Client: The site I care about has an arginine on a loop just past a short helical stretch, with a lysine and another arginine on a neighbouring helix. It belongs to a DUF3168 domain-containing protein from Streptomyces.

The target sequence: MDGRVVALGTQATIISGTARSCGLGAIPLSTATPTGAALPYTVLYDLGQIPSGAPFGDPASEAAVLVQVTSYASTADIALATADKVRRAFLQRNAADTDWAFPITLTGYKVIGRESDREDGLGLSGSNYSYVQRFKLHVSTSS

My starting nanobody: EVQLVESGGGLVQAGGSLRLSCVASGITSFDGDLAWYRQPPGNERDWVATIDGDDTQYADSVKGRFTVSRDNAKNTLYLQMNSLEPEDTATYYCWDWDRYIWGQGTLVTVSS

A model of the two together, with the target as the first chain:
Amino acid sequence: MDGRVVALGTQATIISGTARSCGLGAIPLSTATPTGAALPYTVLYDLGQIPSGAPFGDPASEAAVLVQVTSYASTADIALATADKVRRAFLQRNAADTDWAFPITLTGYKVIGRESDREDGLGLSGSNYSYVQRFKLHVSTSS
Amino acid sequence: EVQLVESGGGLVQAGGSLRLSCVASGITSFDGDLAWYRQPPGNERDWVATIDGDDTQYADSVKGRFTVSRDNAKNTLYLQMNSLEPEDTATYYCWDWDRYIWGQGTLVTVSS
Repeated sequence: MDGRVVALGTQATIISGTARSCGLGAIPLSTATPTGAALPYTVLYDLGQIPSGAPFGDPASEAAVLVQVTSYASTADIALATADKVRRAFLQRNAADTDWAFPITLTGYKVIGRESDREDGLGLSGSNYSYVQRFKLHVSTSS
Repeated sequence: EVQLVESGGGLVQAGGSLRLSCVASGITSFDGDLAWYRQPPGNERDWVATIDGDDTQYADSVKGRFTVSRDNAKNTLYLQMNSLEPEDTATYYCWDWDRYIWGQGTLVTVSS
């Protein structure tokens, strides 16, 4: 699986599902300054892939992709609220219960499953509160 | 029953400006976590801007051109759109994070 496609597509879903900036492995660079990043925001970390071999010549046709999303906020209440938006962005179903509420679009791949992996909960990061969540995406090649 | 109604969309030339409004009815306050999204023709709905209290955030594609604001006395959320580009053509929706409701949308068309 192309890790860049997975990371960028997942980032887009977090941005859409939280209505907040999301960085890739760092504080969002799109804010006004590195130290002035607007809170709350999220940071997405790609924690790796576990390919599941498809038979007959396509060993990377499926993978489990593990991602971490860390929410940062100025107060505990806002960190918890931001984490709830992240959880809903990945796991909430649409009103008709026919699909996920927030699509994850990966060019050349299909997200065939999503689940929570674990939550490490509320913490402190310097003077800010943080909330760490991990999710697992099941991804296959689009055909 | 709570409803959000967007207005202010229309046809505008590139480089022009529009101000969108989102009026909430059936509620006593509209001071929570609110956002604007847009859906370009044939595409997914994209985040545009957020206001939560006095804090604002913007998608990179609109920073410096769009300004989100609200008038709590009128239960109205605004989006001031300046320096419009053809890529800004979309149906614009307001979203209320407290109530998890969308407005019906207002169409903005930017011609070159």

Consultant: That loop arginine is R20, and its neighbours are K85 and R88, numbering each chain sequentially. The structures and outcomes I describe are model predictions, so experiments could tell a different story.

Binder D33 in CDR1 forms salt bridges with target R20 and K85. In CDR2, D52 also pairs with R20, while T50 and Q57 hydrogen-bond to the target's loop backbone. Framework Y37 and W47 lie against target S16 and I15 respectively, and both touch A19. In CDR3, W97 covers target G17, T18, A19 and K85, and Y100 packs against and hydrogen-bonds to R88.

Client: Suppose the nanobody acquires Y100W. Which direction would binding move?

Consultant: Upward, the predictions say. Tryptophan gives up the hydrogen bond to target R88 but still lies against it, and also reaches Q92 and F102. Binder W97 shifts from G17 and T18 toward R88. The broader ring probably gains more in packing than the hydrogen bond supplied. This mutant becomes the current lead.

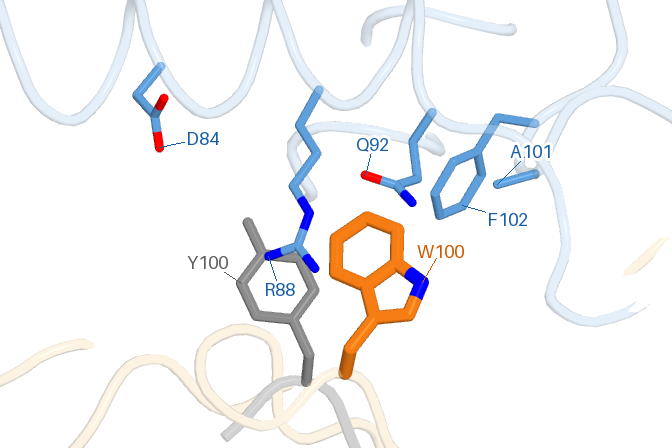
Y100W beside target R88, Q92 and F102, with the old side chain gray, the new one orange and target residues blue. Dashes in these pictures mark polar contacts in a single prediction; the text follows the consensus of the predictions, so the two can differ.

Client: Does D52R improve binding, or is it a liability?

Consultant: It's predicted to be a severe liability, with no reliable bound arrangement. The aspartate paired with target R20, and an arginine there would likely repel it. We keep D52.

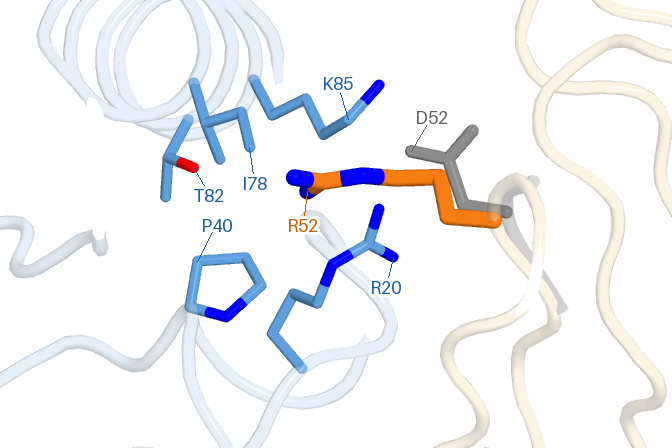
D52R overlaid on the current lead's pose, near target R20 and K85.

Client: How does D33K+W97E alter the interaction?

Consultant: The modelled interaction is greatly diminished, and the binder finds no convincing placement. Lysine puts a positive charge where D33 bridged target R20 and K85, while glutamate removes the ring lying on K85 and R88. Either could be responsible, and neither is kept.

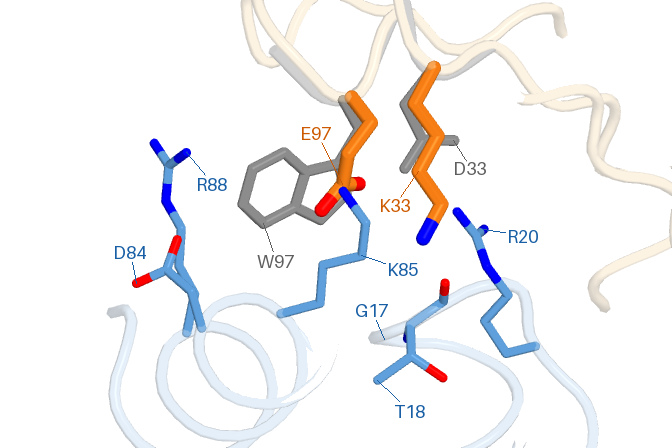
D33K+W97E superimposed on the current lead's pose, near target R20, K85 and R88.

Client: Tell me whether D33A+Q57R+W97F favours or disfavours binding.

Consultant: It strongly disfavours predicted binding, leaving the docking uncertain. Alanine cannot make D33's salt bridges, arginine at 57 brings positive charge toward target R20, and the ring at 97 shrinks. I can't divide the blame among them. The current lead stands.

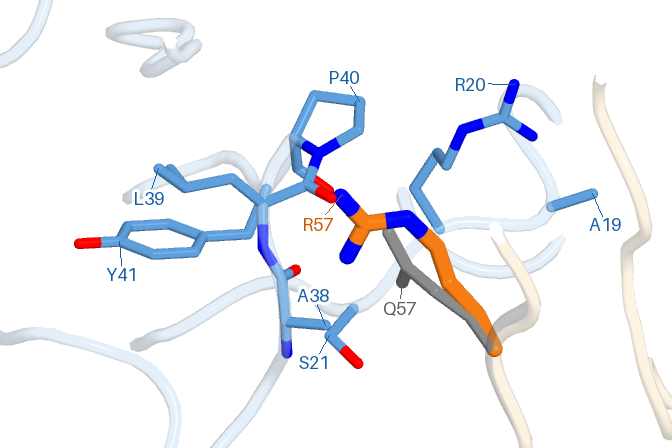
Q57R from this mutant, placed on the current lead's pose near target R20, S21 and P40.

Client: If the current lead takes on Q57Y+W100F, where does binding go?

Consultant: Down, in the model. Tyrosine rests on target R20 and P40 but loses the glutamine's hydrogen bonds to the backbone of S21, A38 and P40. Phenylalanine at 100 keeps the tryptophan's partners and adds target A101. The lost hydrogen bonds may be the cost, though neither replacement is seen alone. We drop both.

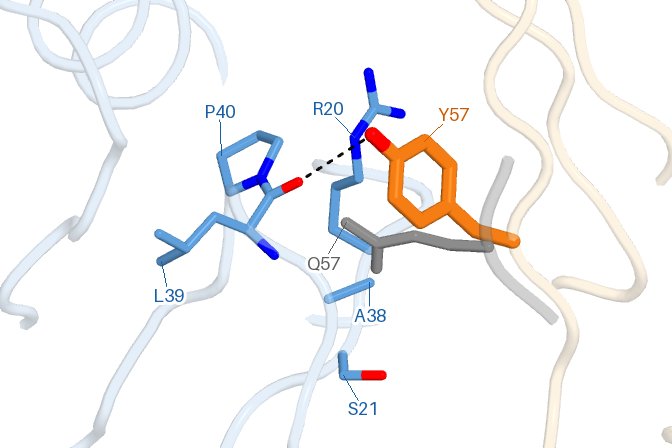
Q57Y beside target R20, S21, A38 and P40.

Client: Is T50S+W97E an improvement or a liability?

Consultant: A major liability, as computed. Serine preserves the hydrogen bond to target A19's backbone, and glutamate forms a salt bridge with R88. However, the ring's packing on K85 and R88 is gone, as are binder D52's salt bridge and Q57's bond to A38. I suspect an exposed charge pair is a poor exchange for an aromatic face. The current lead stays.

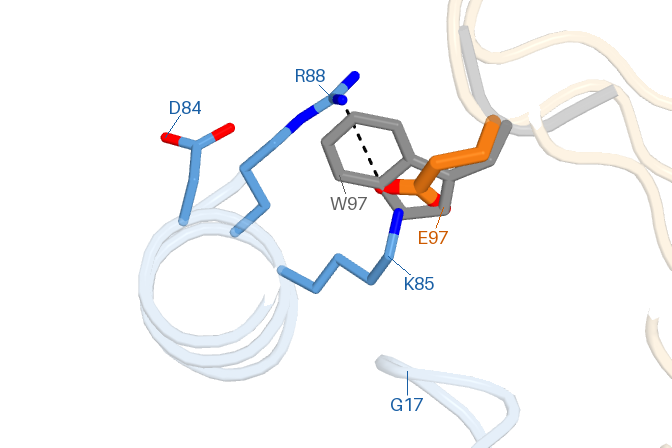
W97E among target G17, D84, K85 and R88.

Client: What does D33E+A35I+T56D do to the interaction?

Consultant: It is expected to diminish it. Glutamate keeps both salt bridges, isoleucine packs on target A19 where alanine only grazed it, and position 56 has no lasting contact either way. Binder Q57 loses its hold on target R20 and S21 and gains a backbone bond to L39. The bulkier side chains may nudge the binder, but the contacts give no clear cause. None is adopted.

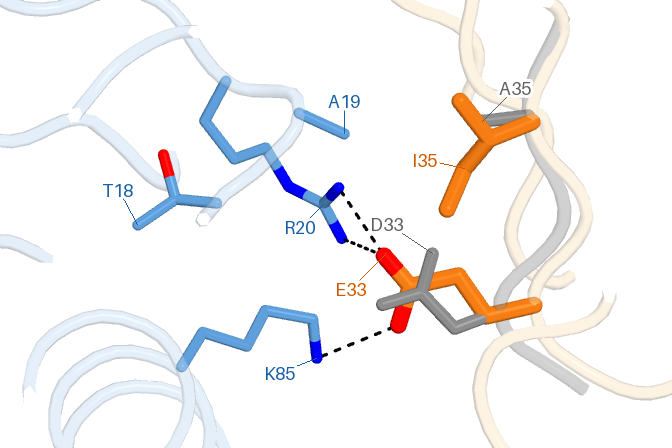
D33E+A35I next to target A19, R20 and K85.

Client: Would T50D+D52K favour binding or disfavour it?

Consultant: The prediction heavily disfavours it and yields no trustworthy complex. Lysine replaces an acidic partner of target R20 with a like charge. Aspartate at 50 puts a charge where a neutral hydroxyl bonded to A19's backbone. Both are plausible problems, and we keep the current lead.

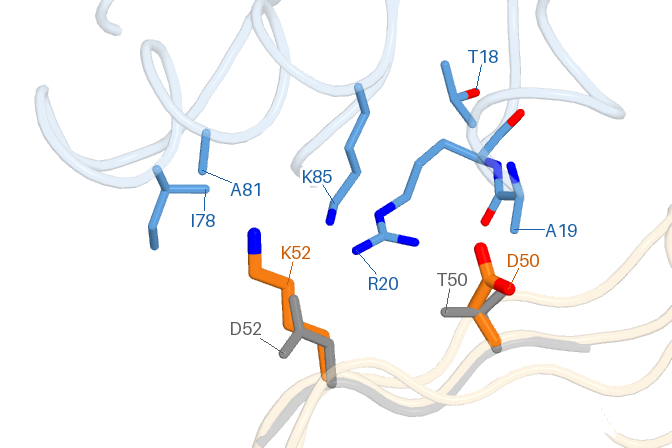
T50D+D52K laid over the current lead's pose, near target A19, R20 and K85.

Client: Imagine adding D33W+T50R+D52N. Which way does binding move?

Consultant: Sharply downward in the prediction, with no dependable binding mode. Both aspartates that paired with target R20 disappear, and a long cation replaces the small threonine beside A19. Lost charge pairing and crowding could both contribute. We leave these out.

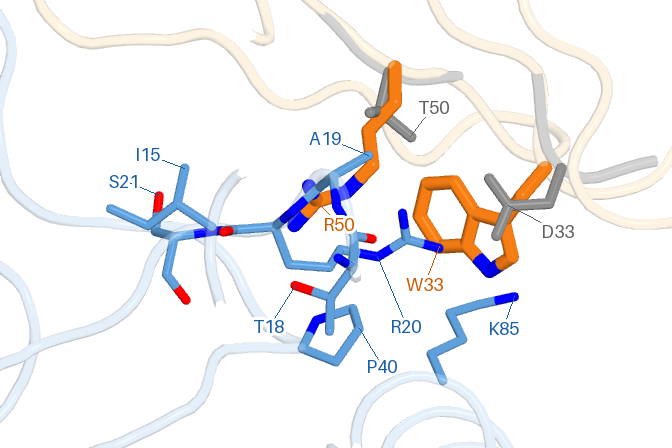
D33W+T50R overlaid on the current lead's pose, near target A19, R20 and K85.

Client: Does Y58F+W97F help, or is it a liability?

Consultant: It improves predicted binding. Phenylalanine at 97 lies over target G17, T18, A19 and K85, where the current lead's tryptophan leaned on K85 and R88. Binder Q57 stops packing on R20. Position 58 makes no consistent contact in either form, so a snugger fit at 97 is the likelier explanation, though unproven. Both replacements enter the current lead.

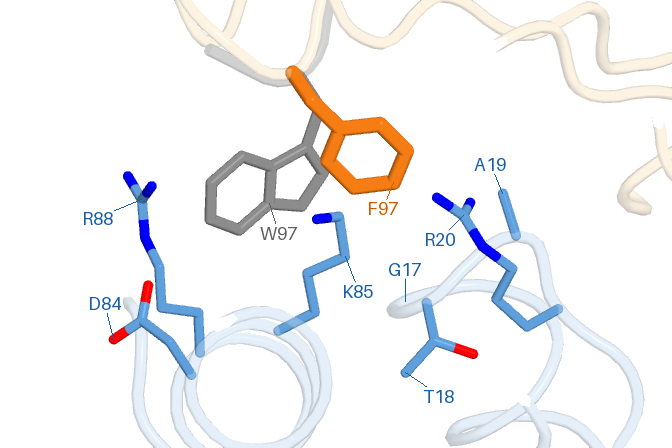
W97F against target G17, T18, A19 and K85.

Client: How is the interaction altered by Q57W+W95M+W100Y?

Consultant: The computed interaction is enhanced. Glutamine at 57 was bonding to the backbone of target L39 and P40. Tryptophan keeps the L39 bond and adds packing on R20 and P40. Position 95 only brushes target F102 before and after, and the restored tyrosine at 100 retains R88, Q92 and F102. Binder F97 loses T18. Combining a broad ring with a hydrogen bond at 57 may explain the gain, but the replacements come as a set. All three join the current lead.

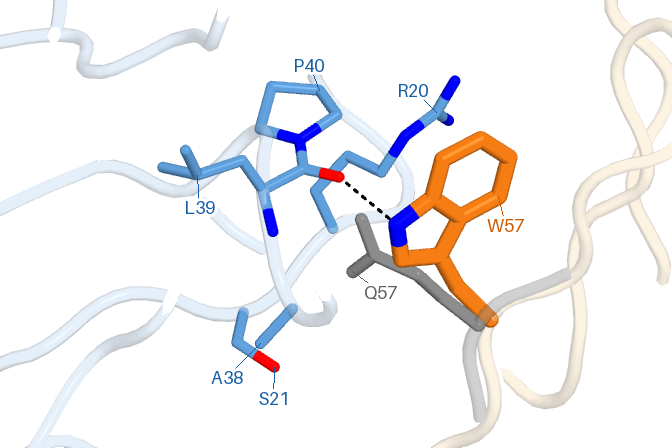
Q57W beside target R20, L39 and P40.

Client: Comment on whether W57D favours binding.

Consultant: It disfavours binding in the model. Aspartate merely skims target R20, S21 and A38, giving up the packing and the L39 hydrogen bond. Even near an arginine, a short acid apparently cannot stand in for the indole. W57 stays.

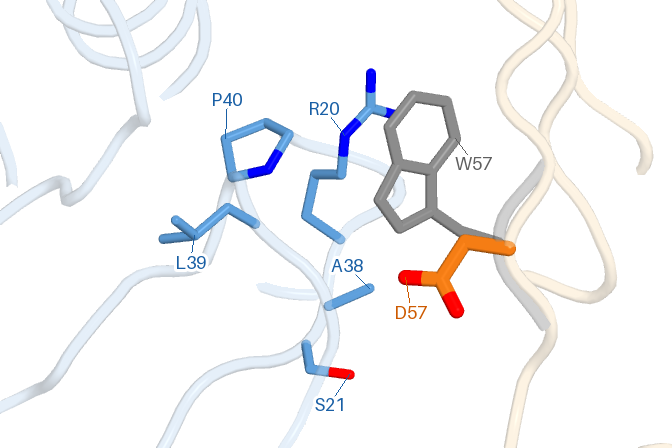
W57D near target R20, S21, A38 and P40.

Client: Were the current lead to gain Y100D, where would binding head?

Consultant: Downward, by prediction. Tyrosine's packing across target R88, Q92 and F102 gives way to a hydrogen bond with Q92, and no salt bridge to R88 appears. Binder E44 picks up target P103, while F97 loses G17. This patch seems to reward a ring more than a charge, so Y100 stays.

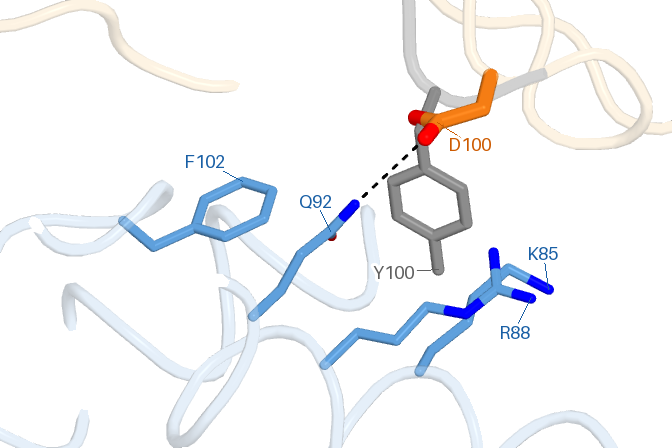
Y100D near target R88, Q92 and F102.

Client: Is A35I+Y100L a benefit or a liability?

Consultant: A large predicted liability. Leucine reaches only Q92 of the tyrosine's target partners. Isoleucine packs on target A19, while binder F97 loses A19 and meets R88. Isoleucine may be displacing that ring, and leucine lacks a flat face for R88 and F102, but their shares are unknown. The current lead is unchanged.

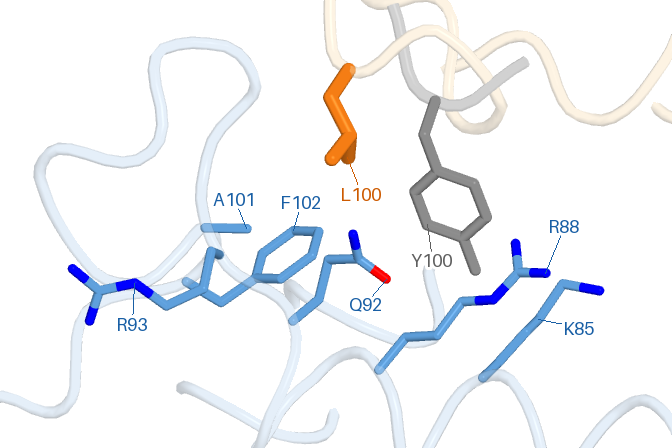
Y100L near target R88, Q92 and F102.

Client: State how D52Y alters the interaction.

Consultant: It leaves the predicted interaction about the same. The salt bridge to target R20 is lost, and tyrosine makes only glancing contact. That bridge looks dispensable in this design, perhaps because binder D33 still pairs with R20. The trouble with D52R is then more likely the added positive charge. With nothing gained, we retain D52.

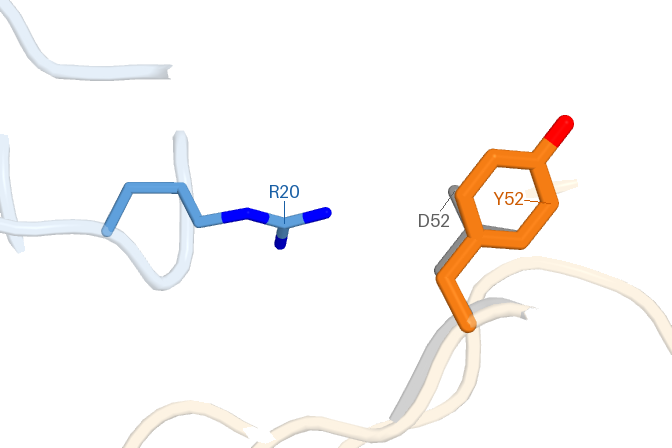
D52Y beside target R20.

Client: Does W57F+M95Y+F97H favour or disfavour binding?

Consultant: It is predicted to disfavour it strongly. Phenylalanine at 57 still packs on target R20 and P40 but has no ring NH to bond with L39. Histidine at 97 keeps A19 and K85 but loses G17, position 95 remains marginal, and binder Y100 loses Q92. These losses may add up, though none is isolated. We keep none of the three.

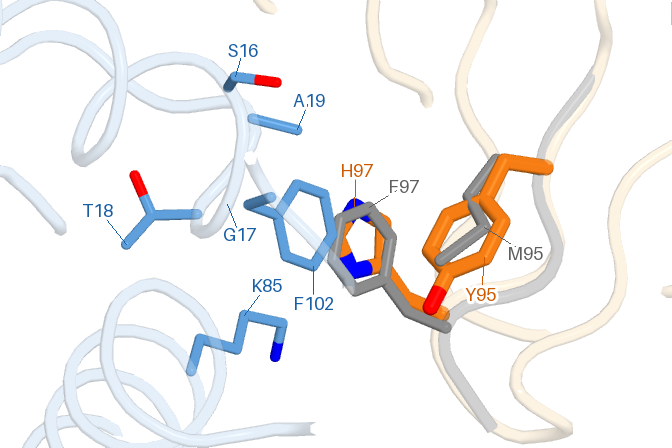
M95Y+F97H near target G17, A19, K85 and F102.

Client: Which design comes out best overall?

Consultant: The one carrying Q57W+Y58F+W95M+W97F, with position 100 back to tyrosine. It is predicted to bind far better than the start, and its interface is modelled with confidence.

Its sequence: EVQLVESGGGLVQAGGSLRLSCVASGITSFDGDLAWYRQPPGNERDWVATIDGDDTWFADSVKGRFTVSRDNAKNTLYLQMNSLEPEDTATYYCMDFDRYIWGQGTLVTVSS

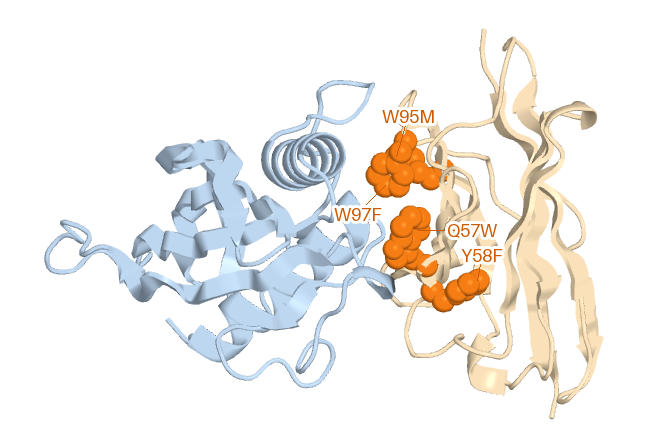
The final complex, with the target pale blue, the binder pale orange and side chains that differ from the start as orange spheres.

Client: So what does this target want from a binder?

Consultant: The predictions favour an acid facing target R20 and K85, surrounded by aromatic side chains. Binder D33 supplies that acid, although its role is never tested alone. Position 57 does best as tryptophan, which covers R20 and P40 while bonding to L39's backbone. Phenylalanine at 97 suits G17, A19 and K85, and tyrosine or tryptophan at 100 spans R88, Q92 and F102.

The best design also keeps small, neutral T50 bonded to target A19's backbone, with framework Y37 on S16, W47 on I15, A19 and R20, and E44 on T105. Position 52 accepts aspartate or tyrosine.

The predictions argue against positive charge near R20, and against trading the rings at 57, 97 or 100 for acids, however basic the site looks. Extra bulk at 35 also deserves caution, though it only appears alongside other replacements.